# Reading an interface: binder changes against a pentapeptide repeat protein

Target, pentapeptide repeat-containing protein (Bacteria): MTKDEWIKLIASNTDEFNAKKPDSLDLSECDLSALDIKNADFTNVDFQGANFSECRLESVNFSHANLEGADLTRVHAAECDFQGANLQGTDFSYSSVTFSNFSDADMSGTVLNEADLSDSDFSGCENLSACRFDDGTIWPDPDKLPEDFDSTYSFDLSSLKDEEEAEQGEFEY

Starting binder, the first template: GEKKLSEKQKEKIVEKFLKIMVERSLNIFIGEYITFIMENKRAERKGLPPAMTEEEFLKYITEKIEKFLEKNFKNLEKFLKEN

Folding the sequences together gives this model.
């Protein structure tokens, strides 16, 4: 099947796409914009540079997919699985990506400006410290973020004061 | 806090702060460089001019890291006066 034929199938019948999907599928640079996609199995698919802008994505499995440089701007995504995905340079600007799993995903250069990430789990992701974000980014609760991640660009010195006071109490005897 | 810090405690805090500033600056650079490459690749795929030249990127990233450092060192200065 050609890339265009796969895209038409994704747009019209995800059950048939899921049944026919090969172990290795190249959909790089494809235009999937403005689709309503539910329950699609995109595991291991190569979506490098693909356009998902303005999609609705519900319960979509992107685990181990290549989304490097993909355009996911202005999407509404819920309950999606990005486990182990390559999200390097992926653009989620102005998107809602909620209740979604980012464990083991590579977030280097991922763009999260103005994204609503409520209830999504980033605790096991990689390189979140190298993503782009702004004051409009809505982060999940801290227990859903990596321990070493600072969701502000303004480092909180009170944490170093507390740490130093704790360390001094342990070692001053 | 309410408690004044000793000079030794301040020295340790400054040392940790500096290490964090280096690490954060490197992460900012790495992430922005990946974004720079990917945005230019997207423009090329669409037959558009590059979103940013290398010269423009170097100016952009230098200013971004300088603003990040300036803000946080200003905060360090205030913190050391107040504690």
């Amino acid at each position: 099947m050609t890339k265009d034929e796969w895209i038409k199938l994704i747009a019209s019948n995800t059950d048939e796409f899921n049944a026919k999907k090969p172990d290795s599928l190249d959909l790089s640079e494809c235009d999937l914009s403005a689709l309503d996609i539910k329950n699609a199995d995109f595991t291991n698919v190569d979506f490098q540079g693909a356009n998902f802008s303005e999609c609705r994505l519900e319960s979509v499995n992107f685990s181990h997919a290549n989304l490097e440089g993909a355009d996911l701007t202005r999407v509404h995504a819920a309950e999606c699985d990005f486990q182990g995905a390559n999200l390097q340079g992926t653009d989620f600007s102005y998107s809602s990506v909620t209740f979604s799993n980012f464990s083991d995903a590579d977030m280097s250069g991922t763009v999260l400006n103005e994204a609503d990430l409520s209830d999504s789990d980033f605790s096991g992701c990689e390189n979140l410290s190298a993503c782009r974000f702004d004051d409009g980014t809505i982060w999940p609760d801290p227990d859903k973020l990596p321990e070493d991640f600072d969701s502000t660009y303004s480092f909180d010195l009170s944490s170093l004061k507390d740490e130093e006071e704790a360390e001094q109490g342990e070692f001053e005897y | 806090g309410e408690k004044k810090l000793s000079e030794k405690q301040k020295e340790k805090i400054v040392e940790k702060f500096l290490k964090i500033m280096v690490e954060r600056s490197l992460n900012i650079f790495i992430g922005e460089y990946i974004t720079f490459i990917m945005e230019n690749k997207r423009a090329e795929r669409k037959g558009l001019p590059p979103a940013m030249t290398e010269e423009e990127f170097l100016k952009y990233i230098t200013e971004k890291i300088e603003k990040f450092l300036e803000k946080n060192f200003k905060n360090l200065e205030k913190f050391l006066k107040e504690n």

Every structure and every binding result below is computed by a model; none has been measured.

## Trial 1

Q: Two isoleucines in the binder's helix 1 become aromatic: I13W and I34Y. I13 packs against the target's L160, K161 and E164, and I34 against its Q88, S108 and G109. What happens to predicted binding?

A: Predicted binding is far weaker, and the template stays. The model cannot settle on a way for the variant to dock, so there are no new contacts to read. Both new side chains are larger than isoleucine and may not fit, but the pair cannot be separated.

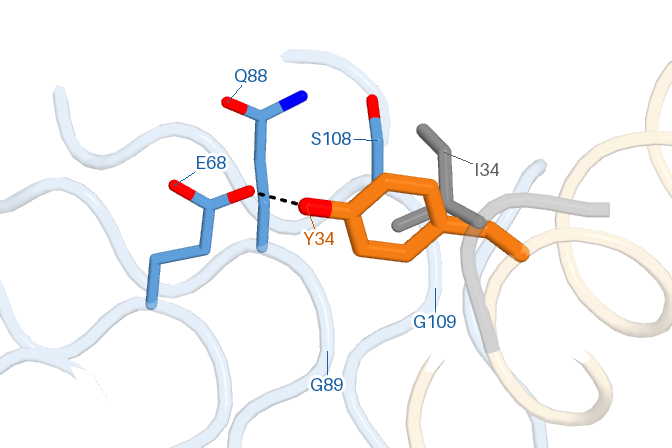
Close-up of I34Y near the target's E68, Q88, G89, S108 and G109, with the old side chain gray, the new one orange and the target's residues blue. The close-ups each come from a single predicted structure, whose polar contacts are dashed; some don't hold up in repeat predictions, and the text doesn't count them.

## Trial 2

Q: In helix 2 of the binder, the changes are F68W and N72I. F68 packs on the target's Y153, while N72's side chain hydrogen-bonds to the backbone of Y153 and F155. Can this stretch take two more hydrophobic residues?

A: The template is kept, because predicted binding is far weaker. No reliable docked arrangement emerges. Isoleucine's side chain cannot hydrogen-bond, so losing N72's bonds is a likely cost, though F68W may share the blame.

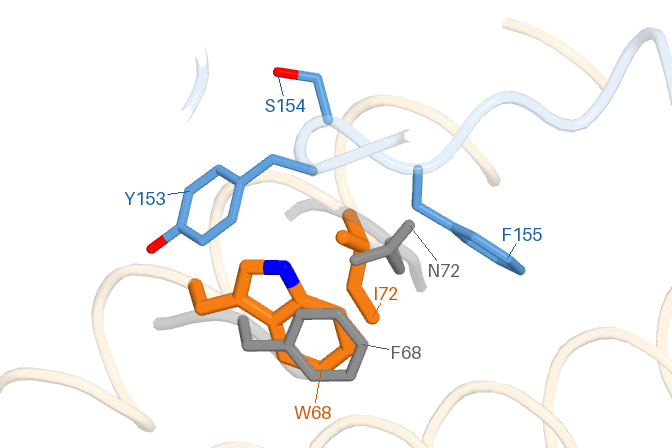
Close-up of N72I and F68W with the target's Y153, S154 and F155.

## Trial 3

Q: The changes are E39Q in helix 1 and L76A in helix 2. E39 forms a salt bridge with the target's R132, and L76 packs on its L157. How does the variant compare?

A: It becomes the new template: predicted binding is stronger. Q39 only grazes the target's D91, V111 and R132, while A76 still packs on L157. The binder's R42 now packs on the target's D71 and forms salt bridges with D71 and D91. Removing E39's negative charge near these acids may help, but L76A came with it.

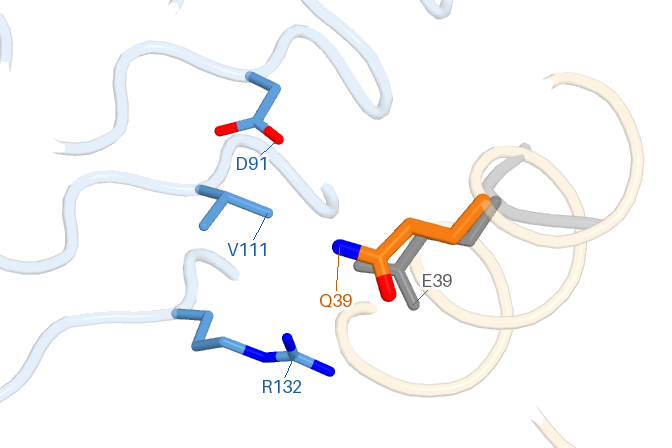
Close-up of E39Q with the target's D91, V111 and R132.

## Trial 4

Q: L5E falls in the binder's N-terminal loop and G31W in helix 1. L5 packs on the target's K161; G31 lies close to its G109 and A130 with only slight contact. What do these changes do?

A: Far weaker predicted binding follows, with no dependable pose, so the template is unchanged. Tryptophan is much larger than glycine and probably crowds the target. L5E also removes a hydrophobic side chain, so the cause remains shared.

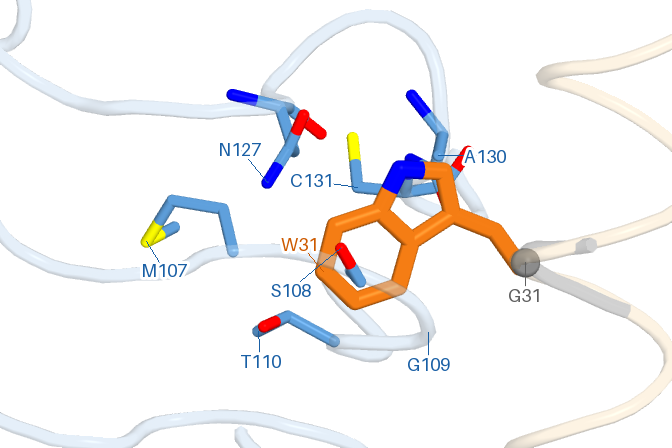
Close-up of G31W, laid onto the earlier design's pose, with the target's M107, S108, G109, T110, N127, A130 and C131.

## Trial 5

Q: Near the start of the binder, the changes are K3Q in the loop and Q9Y in helix 1. K3 makes slight contact with the target's K161. Q9 packs on E164 and hydrogen-bonds to Q168, both on the target. Is tyrosine a better partner here?

A: Predicted binding is weaker, and the template holds. Q3 still only brushes K161. Y9 keeps the hydrogen bond to Q168 and packs on it, but no longer packs on E164, and the binder's K12 loses its salt bridge with E164. Reduced contact with that acid is one possible cost.

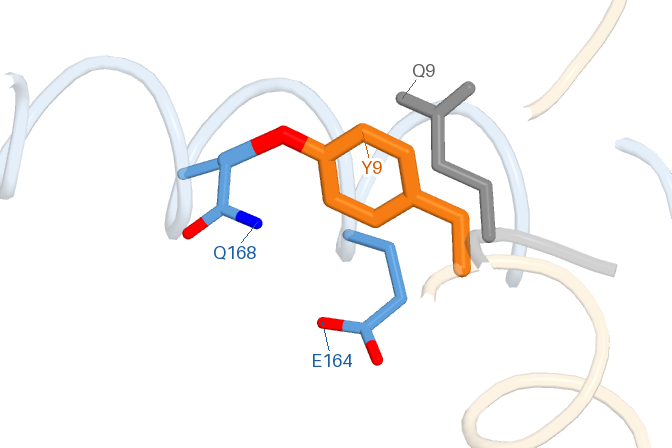
Close-up of Q9Y with the target's E164 and Q168.

## Trial 6

Q: Four changes come together: E2D in the loop, then Q9K, K12M and F17Y in helix 1. E2 forms a salt bridge with the target's K161. Q9 contacts E164 and Q168, K12 packs on and pairs with E164, and F17 packs on F155 and L157. What is the combined effect?

A: Predicted binding comes out far weaker, leaving the template in place. D2 and K9 hold no lasting contact, and M12 only skims E164. Y17 packs on F155, L157 and L160. Elsewhere, I13 loses L160, N72 its bond to Y153's backbone, and A76 its packing on L157. Uncharged methionine cannot pair with E164, a plausible part of the loss.

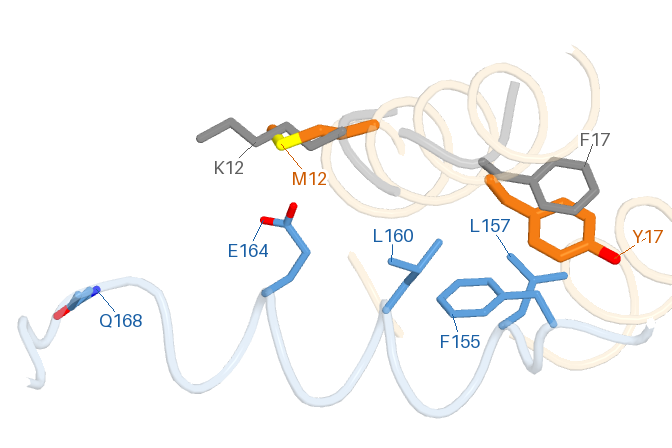
Close-up of F17Y and K12M with the target's F155, L157, L160, E164 and Q168.

## Trial 7

Q: The changes are I34A and R42V in helix 1, and F68L and A76D in helix 2. I34 packs on the target's Q88, S108 and G109; R42 packs on D71 and pairs with D71 and D91; F68 packs on Y153; A76 packs on L157. Does the interface survive?

A: The binder shifts on the target, and predicted binding is far weaker; the template remains. A34 packs on A130 instead, V42 just grazes G69, and L68 still packs on Y153. D76 packs on L157 and hydrogen-bonds to its backbone, but sits near the like-charged D156. R24 and I28 gain contacts, while Q9, I13 and F17 lose some. Smaller, uncharged or repelling side chains may all contribute.

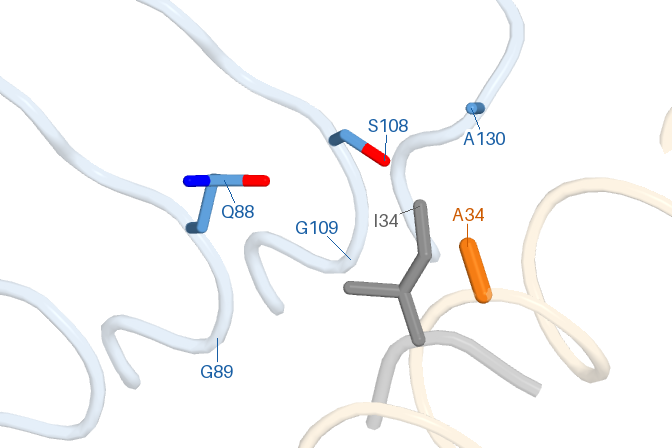
Close-up of I34A with the target's Q88, G89, S108, G109 and A130.

## Trial 8

Q: Two helix 1 changes are R24N and T35I. R24 packs on the target's D150 and F155 and forms a salt bridge with D150. T35 hydrogen-bonds to the backbone of G109 and packs on V111 and R132. Can the binder give up these polar contacts?

A: This variant replaces the template, with stronger predicted binding. N24 keeps its packing on F155, and I35 packs on G109, V111 and R132. I13 gains L157, F68 gains F155 and K71 gains S154, although Q9, F17 and I28 each lose a contact. Hydrophobic isoleucine probably suits V111, but R24N is not tested separately.

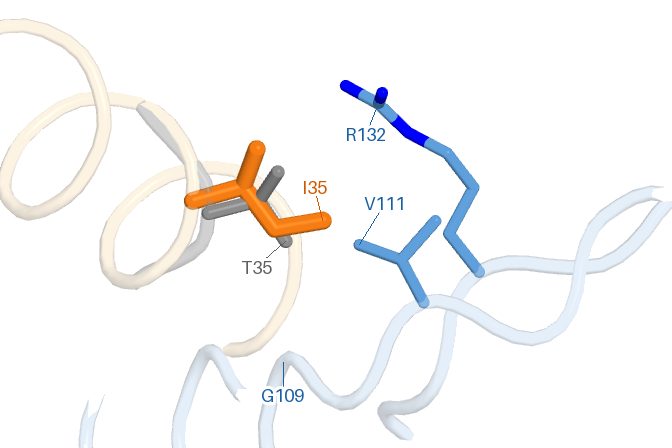
Close-up of T35I with the target's G109, V111 and R132.

## Trial 9

Q: Helix 1 takes four changes: K16D, M21L, M38F and R42A. K16 pairs with the target's E164 and E167, M21 packs on F155, M38 packs on E68 and G69, and R42 hydrogen-bonds to G69's backbone. How does the set fare?

A: Predicted binding is stronger, and the set enters the template. F38 packs on E68 and G69 as methionine did. L21 touches F155 only lightly, A42 has no lasting contact, and D16 sits near the like-charged E164. F17 regains F155 and N75 gains a bond to its backbone, while K12 loses its pairing with E164 and F79 its packing on S158. These mixed contacts do not explain the gain or show which change brings it.

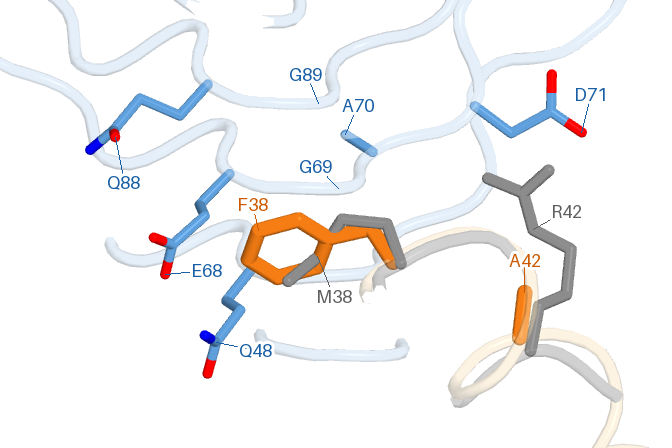
Close-up of M38F and R42A with the target's Q48, E68, G69, A70, D71, Q88 and G89.

## Trial 10

Q: The changes are E2K in the loop, D16E and R45L in helix 1, and K71R in helix 2. E2 has no lasting contact, and D16 sits near the like-charged E164. R45 packs on and pairs with E29. K71 hydrogen-bonds to T152's backbone and packs on S154. What follows?

A: The template stands: predicted binding is far weaker, and no trustworthy docking appears. Leucine cannot form a salt bridge with E29, so R45L is a reasonable suspect, but nothing here isolates it.

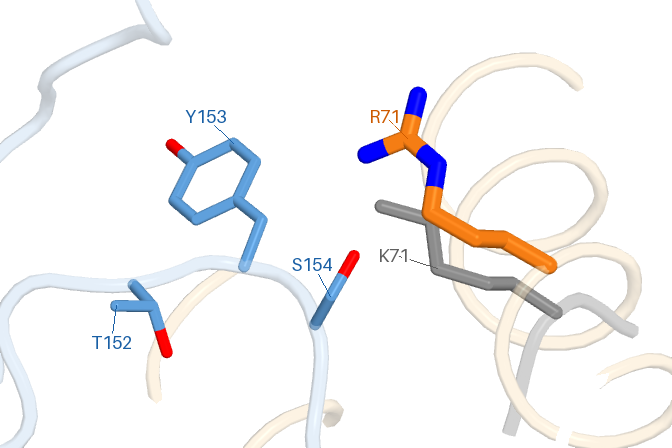
Close-up of K71R with the target's T152, Y153 and S154.

## Trial 11

Q: I34N is in helix 1 and N75Q in helix 2. I34 packs on the target's Q88, S108 and G109. N75 hydrogen-bonds to S154 and to the backbone of F155. Is a polar residue welcome at 34?

A: With predicted binding far weaker, the template does not change. N34 forms a hydrogen bond to S108 in place of I34's packing. Q75 keeps S154 but loses F155's backbone. I28 and F38 gain contacts; I13 loses L157 and E164, and N24 loses F155. Swapping hydrophobic packing for a polar side chain is a likely cost at 34.

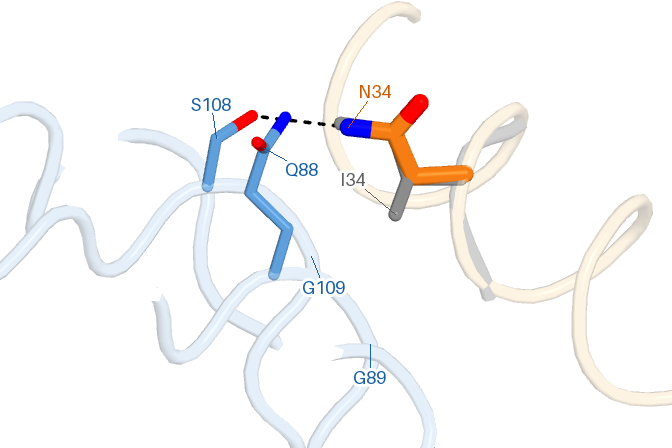
Close-up of I34N with the target's Q88, G89, S108 and G109.

## Trial 12

Q: F38Y is in helix 1 and K71F in helix 2. F38 packs on the target's E68 and G69, while K71 hydrogen-bonds to T152's backbone and packs on S154. Does the added hydroxyl at 38 help?

A: Predicted binding is weaker, so the template carries on. Y38 hydrogen-bonds to E68 and packs on E68, G69, Q88 and G89. F71 packs on Y153, but its side chain cannot replace lysine's hydrogen bond, a possible cost. I13 also loses L157 and E164, and I20 loses L160.

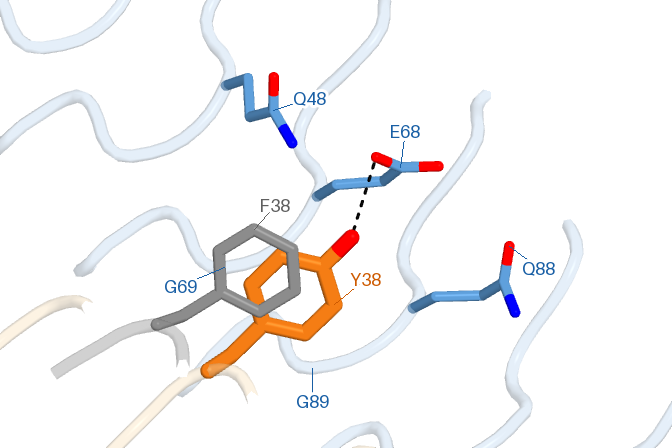
Close-up of F38Y with the target's Q48, E68, G69, Q88 and G89.

## Trial 13

Q: Both changes, I13L and E32A, are in helix 1. I13 packs on the target's L157, L160, K161 and E164. E32 forms a salt bridge with R132. How much do these modest-looking swaps matter?

A: Predicted binding is far weaker, and the model gives no convincing pose. The template is retained. Alanine has no charge to pair with R132, which may matter more than the similar-sized leucine, though the two are not separated.

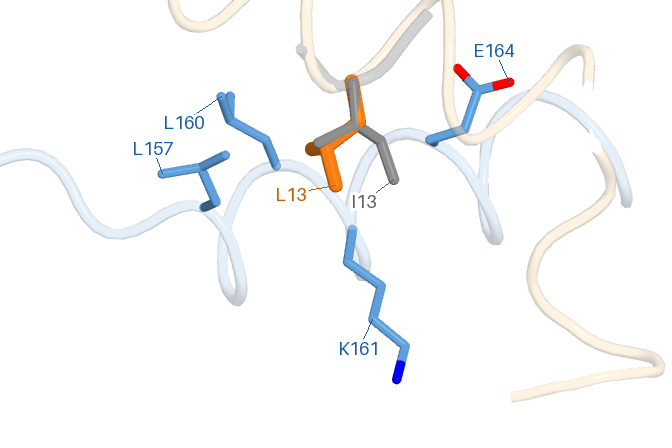
Close-up of I13L, laid onto the earlier design's pose, with the target's L157, L160, K161 and E164.

## Trial 14

Q: The changes are L5A in the loop, F17L and F38R in helix 1, and F79N in helix 2. L5 packs on K161, F17 on F155, L157 and L160, F38 on E68 and G69, and F79 on L157 and K161. Can a new charge at 38 make up for the rest?

A: The binder moves, predicted binding is far weaker, and the template persists. R38 does pack on E68 and form a salt bridge with it, but A5, L17 and N79 keep no lasting contact. K64 gains F155, while I13 loses L157, L160 and K161. Reduced hydrophobic packing probably outweighs the new charge pair.

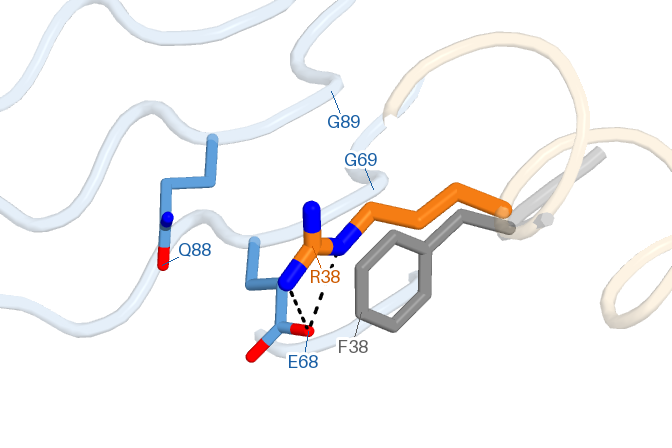
Close-up of F38R, with the old binder laid onto the new pose, and the target's E68, G69, Q88 and G89.

## Trial 15

Q: E2R is in the loop, where E2 has no lasting contact. I35L is in helix 1, where I35 packs on the target's G109, V111 and R132. Are these gentle changes?

A: Not by the model: predicted binding is far weaker, and the template is not replaced. L35 keeps all three contacts and adds G89, R2 finds no lasting partner, and R45 stops packing on E29. These contacts do not explain so large a drop.

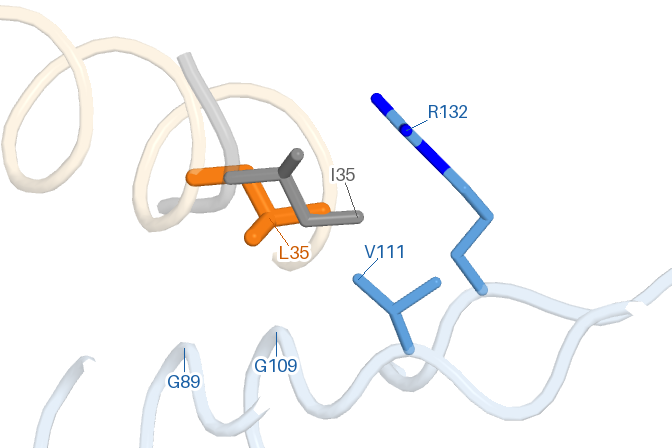
Close-up of I35L with the target's G89, G109, V111 and R132.

## Trial 16

Q: The changes are L21K, N24F and F38Y in helix 1, and N75D in helix 2. L21 lightly touches F155, N24 packs on F155, and F38 packs on E68 and G69. N75 hydrogen-bonds to S154 and to F155's backbone. What is the net result?

A: Weaker predicted binding leaves the template as it was. K21 hydrogen-bonds to F155's backbone, F24 packs on S129, T152 and Y153, and Y38 bonds to E68 while packing on E68, G69, Q88 and G89. D75 merely grazes L157. F17 gains D156, but I13, I20 and F68 each lose a contact. Losing N75's hydrogen bonds is one plausible cost.

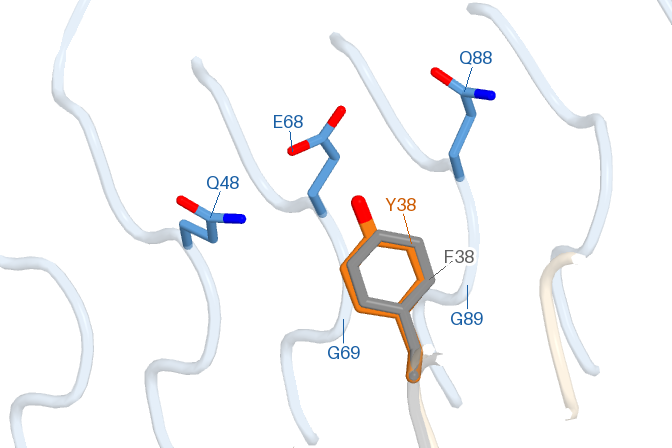
Close-up of F38Y with the target's Q48, E68, G69, Q88 and G89.

## Trial 17

Q: F17D and R45Y are both in helix 1. F17 packs on the target's F155, L157 and L160; R45 packs on and pairs with E29. What does the model make of them?

A: It finds no stable docking, and predicted binding is far weaker. The template stays put. A charged aspartate is poorly matched to F17's hydrophobic neighbors, and tyrosine cannot provide arginine's charge for E29. Either could be responsible.

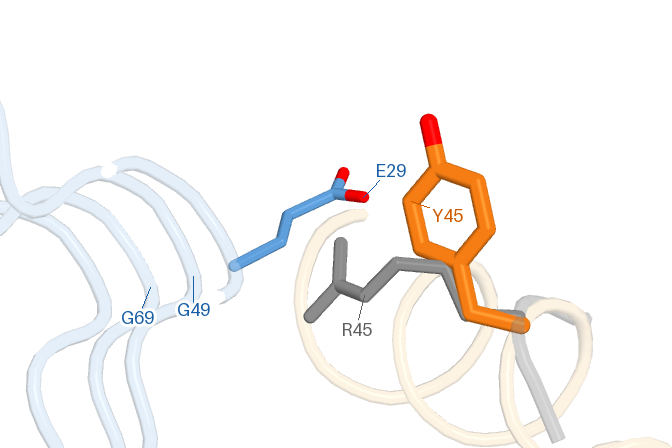
Close-up of R45Y, laid onto the earlier design's pose, with the target's E29, G49 and G69.

## Trial 18

Q: L21K and E32V are in helix 1. L21 lightly touches F155, and E32 forms a salt bridge with R132. Which loss might matter more?

A: Predicted binding is far weaker, no confident arrangement appears, and the template is unchanged. L21K was also present in trial 16, where the drop was smaller, so suspicion leans toward E32V. Valine has no charge for R132.

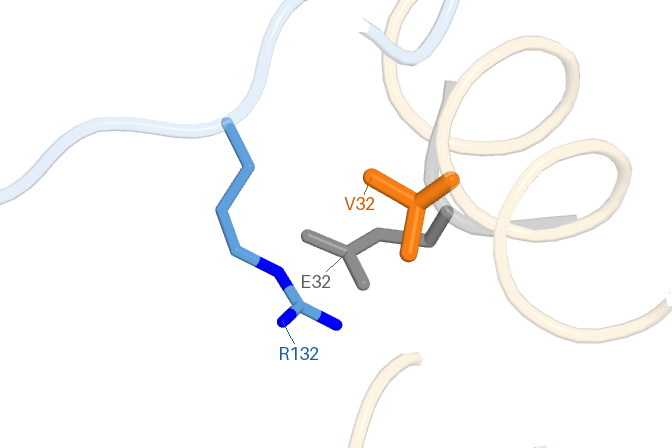
Close-up of E32V, laid onto the earlier design's pose, with the target's R132.

## The final design

The best design is the template set in trial 9. It carries E39Q, L76A, R24N, T35I, K16D, M21L, M38F and R42A, and its predicted binding is far stronger than the starting design's.

Final binder: GEKKLSEKQKEKIVEDFLKILVENSLNIFIGEYIIFIFQNKAAERKGLPPAMTEEEFLKYITEKIEKFLEKNFKNAEKFLKEN

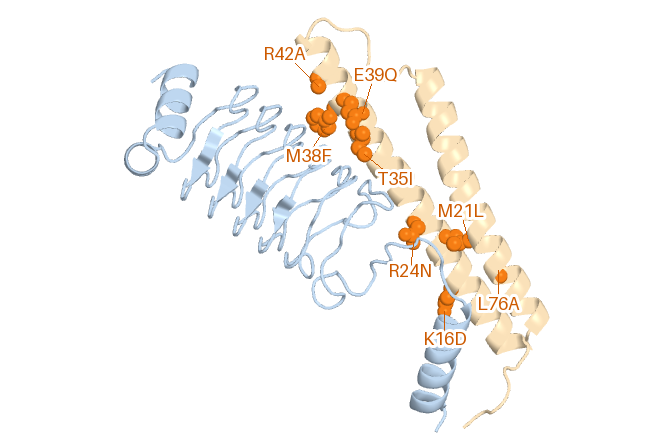
The whole final complex, with the target pale blue, the binder pale orange and the side chains that differ from the start shown as orange spheres.

## What this target wants from a binder

The predictions favor a hydrophobic face on helix 1. I13, F17 and I20 meet the target's F155, L157 and L160, with F79 of helix 2 also packing on L157. Tryptophan or leucine at 13, and tyrosine, leucine or aspartate at 17, appear only in losing sets, always with other changes.

Farther along, I34 packs by Q88, S108 and G109; tyrosine, alanine and asparagine there all accompany large drops. Isoleucine at 35 and phenylalanine at 38 belong to the best design. Tyrosine at 38 gains contacts, yet both sets containing it are weaker.

Charge matters at two places. An acid at 32 faces R132, and an arginine at 45 faces E29; both uncharged replacements tried at each position accompany far weaker predictions. By contrast, the charges at 39 and 42 prove dispensable in the sets that replaced them with glutamine and alanine.

On helix 2, the predictions favor side chains that hydrogen-bond to the target's 152–155 loop: K71, N72 and N75. It seems wise to avoid bulk at G31 and an acid at 76, near D156. Because every trial combined changes, these are leads to test singly.